# Designing a minibinder for the lysine helix and loops of NsrR

The target is the HTH-type transcriptional repressor NsrR from Eubacteriales, a member of a family of bacterial repressors that respond to nitric oxide. The binder is a 66-residue minibinder that meets the target mainly through two helices.

Target: MLITKETDYALRILRALADGKRMTTAELARVEQVPLQFAYKILKKLQKNGIIRILRGPDGGSVLATELERVTLYRLMQAMEEDSSVSSCTKPGYECQWRKAHGDAVCRAHVHLTSIQKKLDDELDAKNLREILFGE

Starting binder: NNKRKLSRREALRRLREARREFREDVREIRREARRSGKPAWGRKEIRPYYMMYVDEVAEALARYNQ

Predicted starting complex, target first:
Amino acid sequence: MLITKETDYALRILRALADGKRMTTAELARVEQVPLQFAYKILKKLQKNGIIRILRGPDGGSVLATELERVTLYRLMQAMEEDSSVSSCTKPGYECQWRKAHGDAVCRAHVHLTSIQKKLDDELDAKNLREILFGE
Amino acid sequence: NNKRKLSRREALRRLREARREFREDVREIRREARRSGKPAWGRKEIRPYYMMYVDEVAEALARYNQ
């Protein structure tokens, strides 16, 4: 599944943080109907990728660390460690057994799948999250 | 499914990274628990990070053994 449950929950969490307020993990999970353990996992990935900052402590919480206008769905999927690959052969580092058996001949299917992959990636990168979540 | 089998080297790398991240998170949480005088908060807050670590270990081992 291209847009996984994890990416969907990440969009919800960022929707809740969009006004710049600090929110605890429990608050985010409650208001956006995200399982609590999943919310912890997602927030850690978002922090690792500079999208949010986690403020430690009993009075802490999470807050945006960048503008949503600077984050695309493609960047969000990368932060969730999801890939957009439409085929095994469009994944980074793929070693094709067919090409090895055929003298590194051109695979016409690979050519077309690569073209589709680029169109998909461009579409995922076309709009920022503010536009996606709020229509702005 | 797009989950590939992991080599021994890849599995060990993931285990080391998961342990490093967990230790860093715990260190930060314990520092804040001490600074605020709130050890119960600290113990409660560590649990979801421990669960993330356990889940990462389990996944790496499952993909190594598939």

The site poses a mixed chemical problem. One target helix carries a row of lysines (K41, K44, K45, K48), which invite acidic partners, but the same helix also offers L36, Q37 and the aromatic ring of Y40, which suit nonpolar or hydrogen-bonding side chains. Beside it lies a loop with R56, G57 and P58. Elsewhere the charge flips: E6, E81, E82 and D83 are acidic and call for basic partners. A binder must therefore put each charge in the right place and still find enough greasy surface to cover.

The starting design answered with acids on helix 1 (E21, D25, E28) facing target K44, K48 and R56. On helix 2, W41 covered G57 and P58, while P48, Y49, M51 and M52 lay along the target helix. Every structure and every outcome below was computed; none was measured in a laboratory.

In each round, mutations were made to the best design so far, and the result was compared with that design.

## Round 1: P48M

Bottom line on P48M: predicted binding improved, and the mutation was carried forward. Position 48 is on helix 2, over the target helix. P48 had packed on target Y40 and made a hydrogen bond to Q37 through its own backbone. M48 lost that hydrogen bond but packed on L36, Q37 and Y40. A likely reason is that methionine's longer, flexible nonpolar side chain covers more of this surface than proline's compact ring. At the far edge, binder N2 also gained contacts with target T4 and D83.

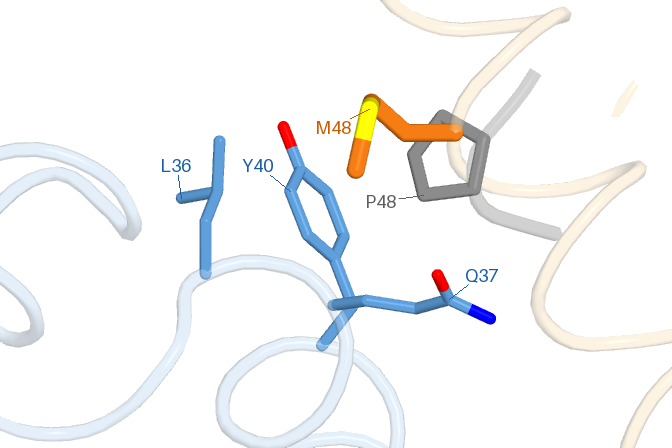
Close-up of P48M, with the old side chain in gray, the new one in orange and target residues L36, Q37 and Y40 in blue. These views use one predicted model apiece and draw its polar contacts as dashes; some don't hold up in repeat predictions, and the text doesn't count them.

## Round 2: K3L

Under K3L, predicted affinity for the target went down, so K3 stayed. This loop residue sat among acidic target side chains: it formed a salt bridge with E6, packed on E81 and hydrogen-bonded to the backbone of M80, though target K45 was an unfavorable like charge nearby. L3 made only slight contact with M80, E81 and E82. Leucine has no charge to offer an acidic patch, which probably explains the loss.

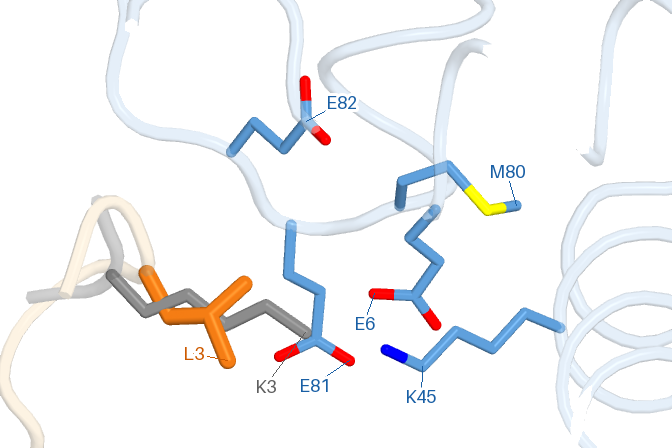
Close-up of K3L, with target residues E6, K45, M80, E81 and E82.

## Round 3: W41F and R63H

For the W41F and R63H variant, the interface with the target was predicted to bind much worse, and neither mutation was kept. Both positions are on helix 2. W41 had covered target G57 and P58; F41 reached only P58. R63 had formed a salt bridge with target E81, and H63 made no lasting contact. The whole pose shifted too, and N2 lost its contacts with T4 and D83. The smaller aromatic ring and the missing salt bridge are both plausible causes, but the pair was tested together, so the blame cannot be divided.

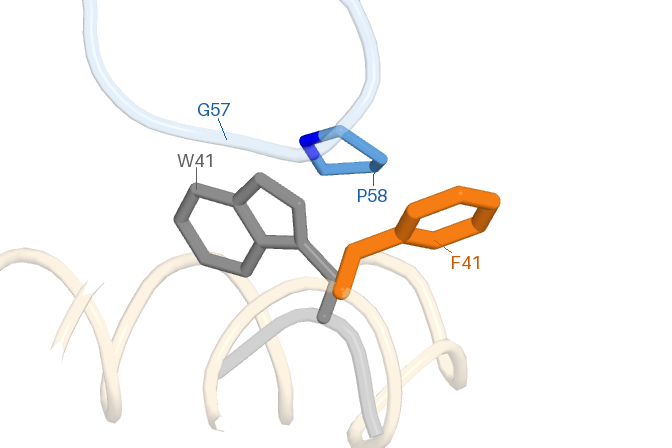
Close-up of W41F, with target residues G57 and P58.

## Round 4: E32A and P39R

Per the model, E32A and P39R together probably left recognition of the target intact; with no gain, neither was adopted. E32, on helix 1, had packed on target R56 and G57, and A32 still packed on R56. At the start of helix 2, neither P39 nor R39 held a lasting contact. E28 gained packing on R56 while N2 lost its packing on T4. E32 made no salt bridge here, so alanine probably gave up little.

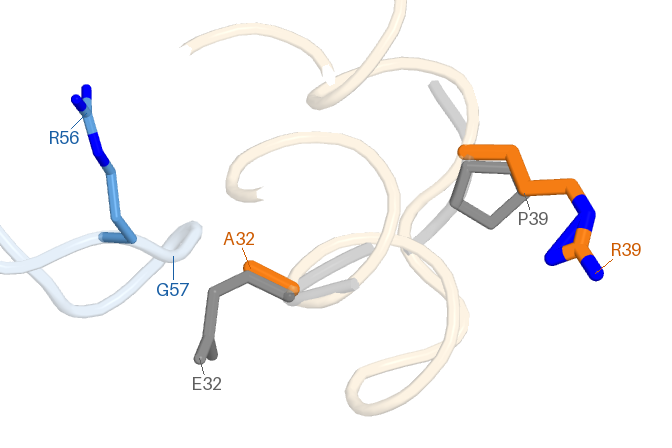
Close-up of E32A and P39R, with target residues R56 and G57.

## Round 5: E21D

Bottom line on E21D: predicted binding was about the same, and E21 stayed in the best design so far. This helix 1 residue had packed on target K44 and formed a salt bridge with K48. D21 kept the packing but lost the salt bridge, probably because aspartate is shorter. That loss carried no visible predicted cost, a reminder that a salt bridge at an interface is not automatically worth much.

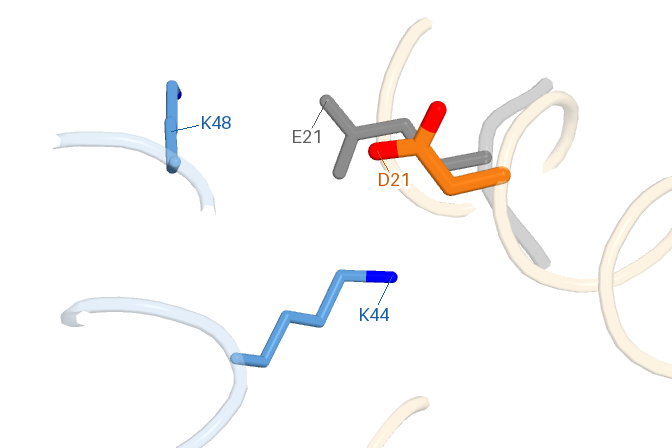
Close-up of E21D, with target residues K44 and K48.

## Round 6: R14Y and Y49L

Under R14Y and Y49L, predicted affinity for the target went down sharply, and both were dropped. R14, on helix 1, had formed a salt bridge with target E81; Y14 hardly met it. Y49, on helix 2, had packed on target Y40 and R56 and hydrogen-bonded to R56; L49 held no lasting contact. Tyrosine offers both a ring and a hydroxyl, and leucine has neither. Either loss could have hurt, and this round does not say which mattered more.

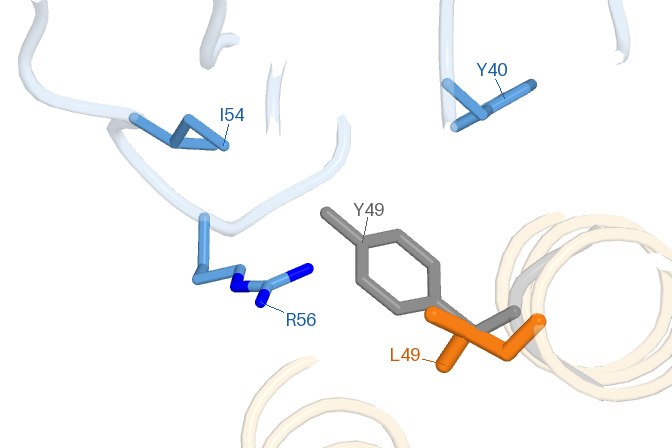
Close-up of Y49L, with target residues Y40, I54 and R56.

## Round 7: R14K

For the R14K variant, the interface with the target was predicted to bind no differently, so R14 was retained. K14 formed the same salt bridge with target E81 that R14 had made. The simplest inference is that a positive charge is enough here, whether arginine or lysine carries it. Nearby, E21 added packing on target K48.

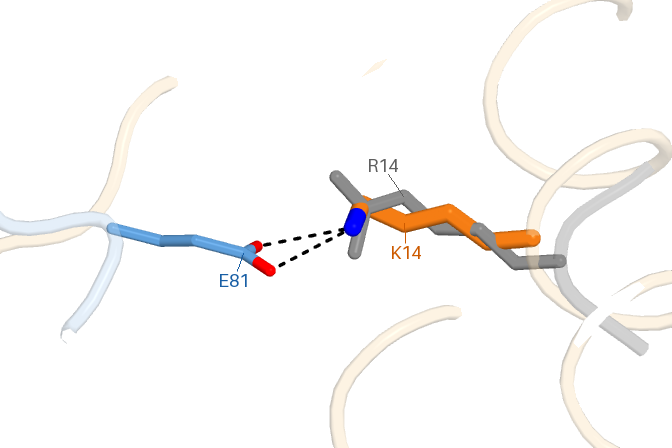
Close-up of R14K, with target residue E81.

## Round 8: E21D and M52V

Per the model, E21D and M52V together probably enhanced recognition of the target, and both were carried forward. D21 packed on target K44 and this time formed a salt bridge with it. On helix 2, M52 had packed on target Y40, K41 and K44; V52 kept Y40 and K41. Neighboring D55 gained packing on K41, and E56 gained both packing and a salt bridge with K44. In exchange, D25 lost its salt bridge with K44, and N2 lost contacts with T4 and D83.

E21D alone had made no clear difference in Round 5, so the gain appeared only with M52V present. M52V was not tested alone, so it may have acted by itself or only in combination. One possibility is that the smaller valine left room for the acids around target K44.

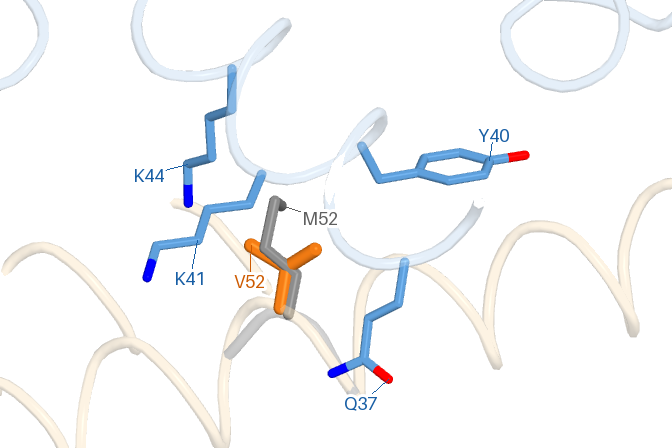
Close-up of M52V, with target residues Q37, Y40, K41 and K44.

## Round 9: E17D and I29K

Bottom line on E17D and I29K: predicted binding was much poorer, and neither was kept. Both positions are on helix 1. E17 had formed a salt bridge with target K48, and the shorter D17 made no lasting contact. I29 had only grazed target R56, and K29 held nothing. Contacts around the target loop also thinned, as E32 lost R56 while S36 and K38 lost P58. A second positive charge near R56 may have been unwelcome, but the two mutations cannot be separated.

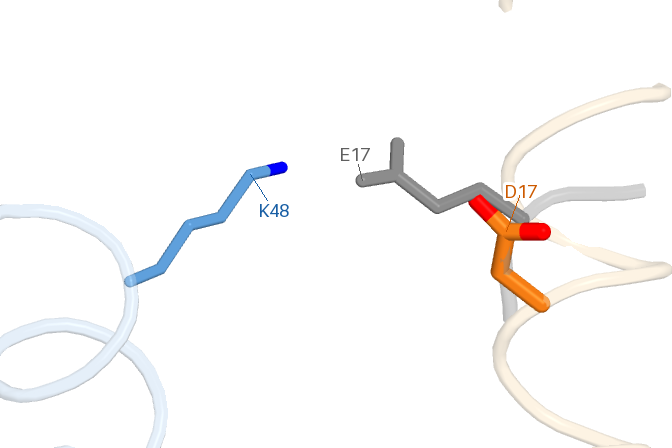
Close-up of E17D, with target residue K48.

## Round 10: D21Y and V52S

Under D21Y and V52S, predicted affinity for the target fell heavily, and the best design so far was unchanged. D21 had packed on and salt-bridged target K44; Y21 held no lasting contact. V52 had packed on Y40 and K41; S52 did not. The pose shifted, and D25 and Y49 lost their polar contacts with target R56. Tyrosine gave up a negative charge facing a lysine, and serine gave up nonpolar surface. Either could have contributed.

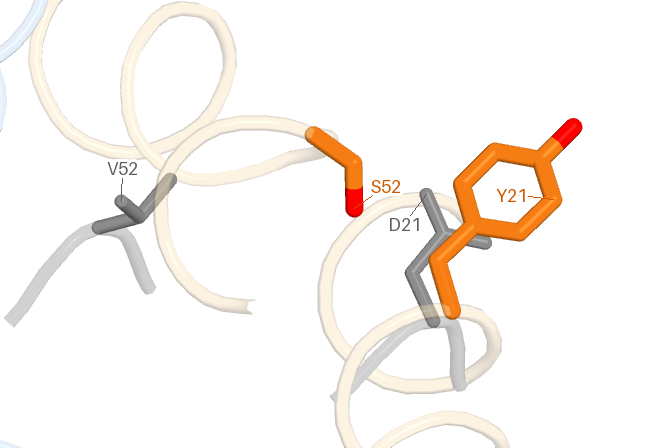
Close-up of V52S and D21Y, with the old binder laid onto the new pose and no target residue close enough to be drawn.

## Round 11: K44R

For the K44R variant, the interface with the target was predicted to bind no differently, and the mutation was not adopted. Binder K44, on helix 2, should not be confused with target K44: it made no lasting contact with the target, and neither did R44. Swapping one positive side chain for another away from the interface would be expected to matter little. N2 did regain contacts with T4 and D83, without a visible predicted benefit.

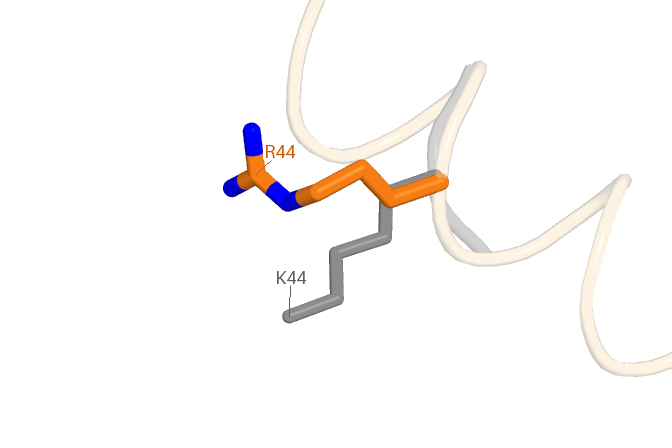
Close-up of K44R, with no target residue close enough to be drawn.

## Round 12: N2F and M48D

Per the model, N2F and M48D together probably impaired recognition of the target, and by a large margin; both were rejected. N2, in the opening loop, had hydrogen-bonded to the backbone of target M1, and F2 packed on M1 instead. M48 had packed on L36, Q37 and Y40. D48 kept packing on Y40 and added a hydrogen bond to it, but lost L36 and Q37. A charged side chain is a poor match for nonpolar L36, which may be part of the reason, though N2F was present as well.

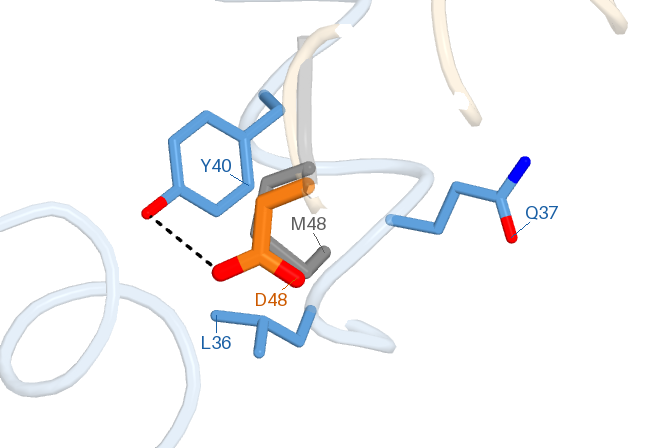
Close-up of M48D, with target residues L36, Q37 and Y40.

## Round 13: E59M

Bottom line on E59M: predicted binding was unaffected, and E59 stayed. On helix 2, E59 had formed a salt bridge with target K41 but also lay near E6, a like charge. M59 made no lasting contact. Losing an attraction and a repulsion together may have roughly balanced out. Around target K44, D25 gained a salt bridge as D21 lost its own.

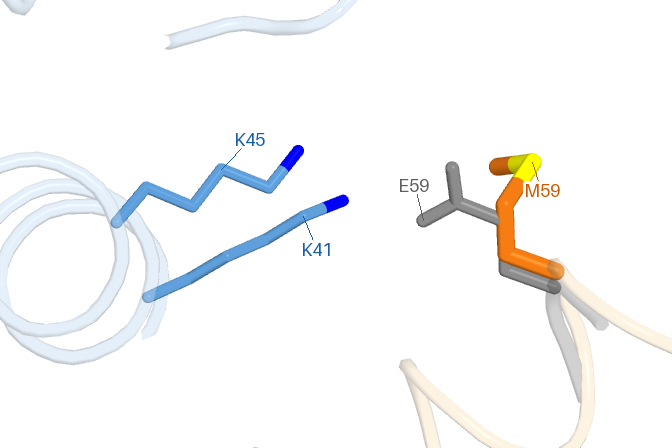
Close-up of E59M, with target residues K41 and K45.

## Round 14: N2S

Under N2S, predicted affinity for the target held steady, and N2 was kept. N2's side chain had hydrogen-bonded to the backbone of target M1. With S2, that contact gave way to a hydrogen bond between the binder's backbone and that of D83. Both residues are small and polar, and this edge of the interface seems able to trade one hydrogen bond for another.

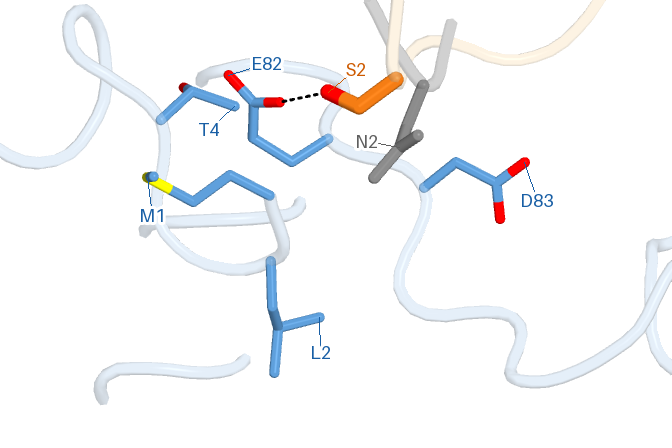
Close-up of N2S, with target residues M1, L2, T4, E82 and D83.

## Round 15: M51N

For the M51N variant, the interface with the target was predicted to bind no differently, and M51 remained. This helix 2 residue had packed on target Q37. N51 still packed there and added a hydrogen bond, as might be expected when one amide side chain meets another. The extra bond brought no clear predicted gain. Again D25 took up a salt bridge with target K44 while D21 lost its contacts there.

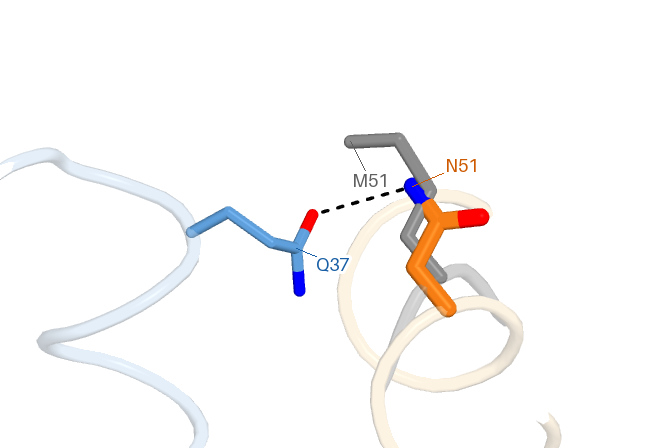
Close-up of M51N, with target residue Q37.

## Round 16: N2Y and E32I

Per the model, N2Y and E32I together probably left recognition of the target intact, and neither was carried forward. Y2 made a backbone-to-backbone hydrogen bond with target D83 in place of N2's bond to M1. I32 packed on R56 and G57 just as E32 had, so packing at this position does not seem to need a charge. S36 lost P58 and Y49 lost its hydrogen bond to R56, with no clear predicted penalty overall.

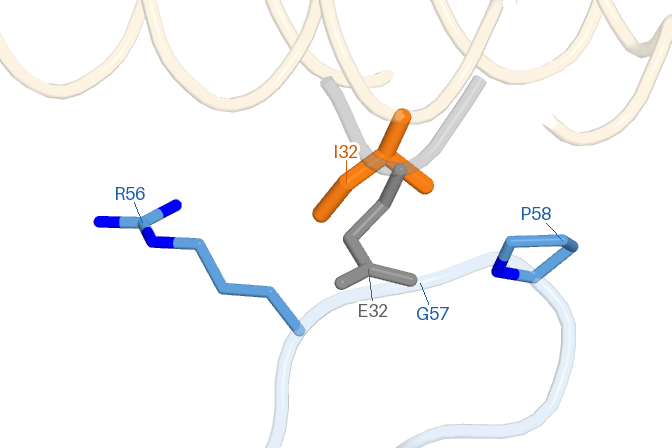
Close-up of E32I, with target residues R56, G57 and P58.

## Round 17: E32K and D55L

Bottom line on E32K and D55L: predicted binding was about the same, and both were set aside. K32 still packed on target R56 and G57 despite its positive charge. On helix 2, D55 had packed on and salt-bridged target K41; L55 packed on Q37, F38 and K41. Leucine's added nonpolar contact may have made up for the lost charge pair, though the round cannot show this separately.

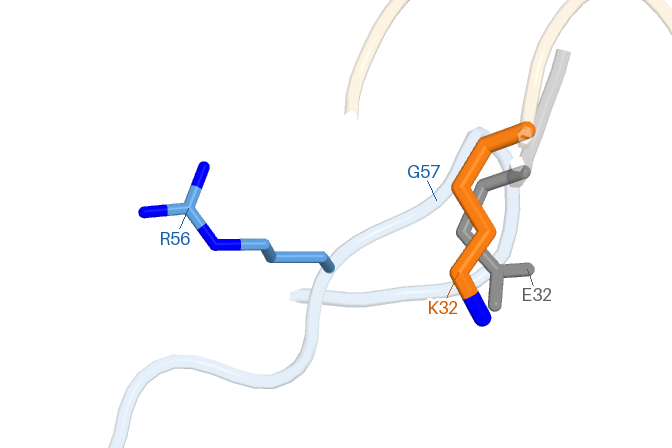
Close-up of E32K, with target residues R56 and G57.

## Round 18: E28K

Under E28K, predicted affinity for the target held steady, and E28 stayed. On helix 1, E28 had formed a salt bridge with target R56, whereas K28 placed a like charge beside it. Repulsion would normally be expected to cost something, and the contacts do not fully explain why it did not. N2 gained a hydrogen bond to the backbone of D83, which may have helped a little.

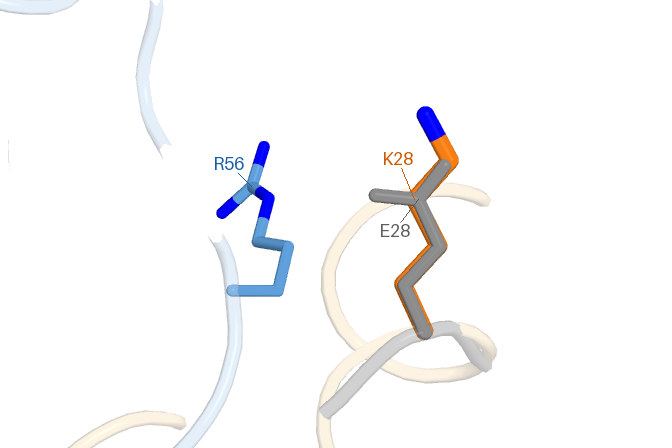
Close-up of E28K, with target residue R56.

## The best design

The best design overall was the one from Round 8, carrying P48M, E21D and M52V. It was predicted to be far better than the starting binder.

Final binder: NNKRKLSRREALRRLREARRDFREDVREIRREARRSGKPAWGRKEIRMYYMVYVDEVAEALARYNQ

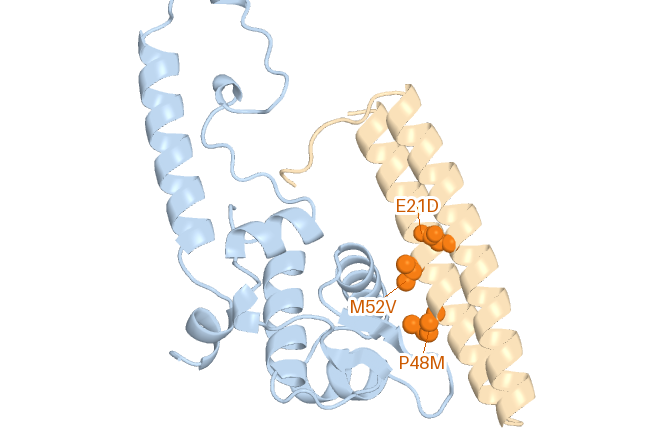
The whole final complex, with the target in pale blue, the binder in pale orange and the side chains that differ from the start as orange spheres.

## What this target wants from a binder

The predictions favor a nonpolar stripe on helix 2 along the target helix. Position 48 is the clearest case: methionine, which reaches L36, Q37 and Y40, was preferred to proline. Aspartate there fared badly, though alongside N2F. Valine at 52 belonged to a winning pair and serine to a losing one, which suggests a modest nonpolar side chain but does not prove it.

Basic residues suit the acidic patch. K3 has the best support, since leucine alone was worse there. Position 14 accepted arginine or lysine against E81, while tyrosine appeared only in a poor pair.

Aromatic residues at 41 and 49 are sensible to keep, W41 over G57 and P58 and Y49 against Y40 and R56. Their replacements came in rounds with large predicted losses, but always with a second mutation. The same doubt applies to E17, which faces K48.

Acids facing the lysines help in places, but not every salt bridge earns its keep. Glutamate and aspartate were equivalent at 21 when swapped alone, and E59 and E28 could be replaced without clear predicted cost. Positions 2, 32 and 51 also tolerated change, so they offer room to adjust other properties.

What the predictions advise against is removing positive charge from position 3, and, more tentatively, putting polar or charged groups into the stripe at 48 and 52 or trimming the aromatic residues at 41 and 49.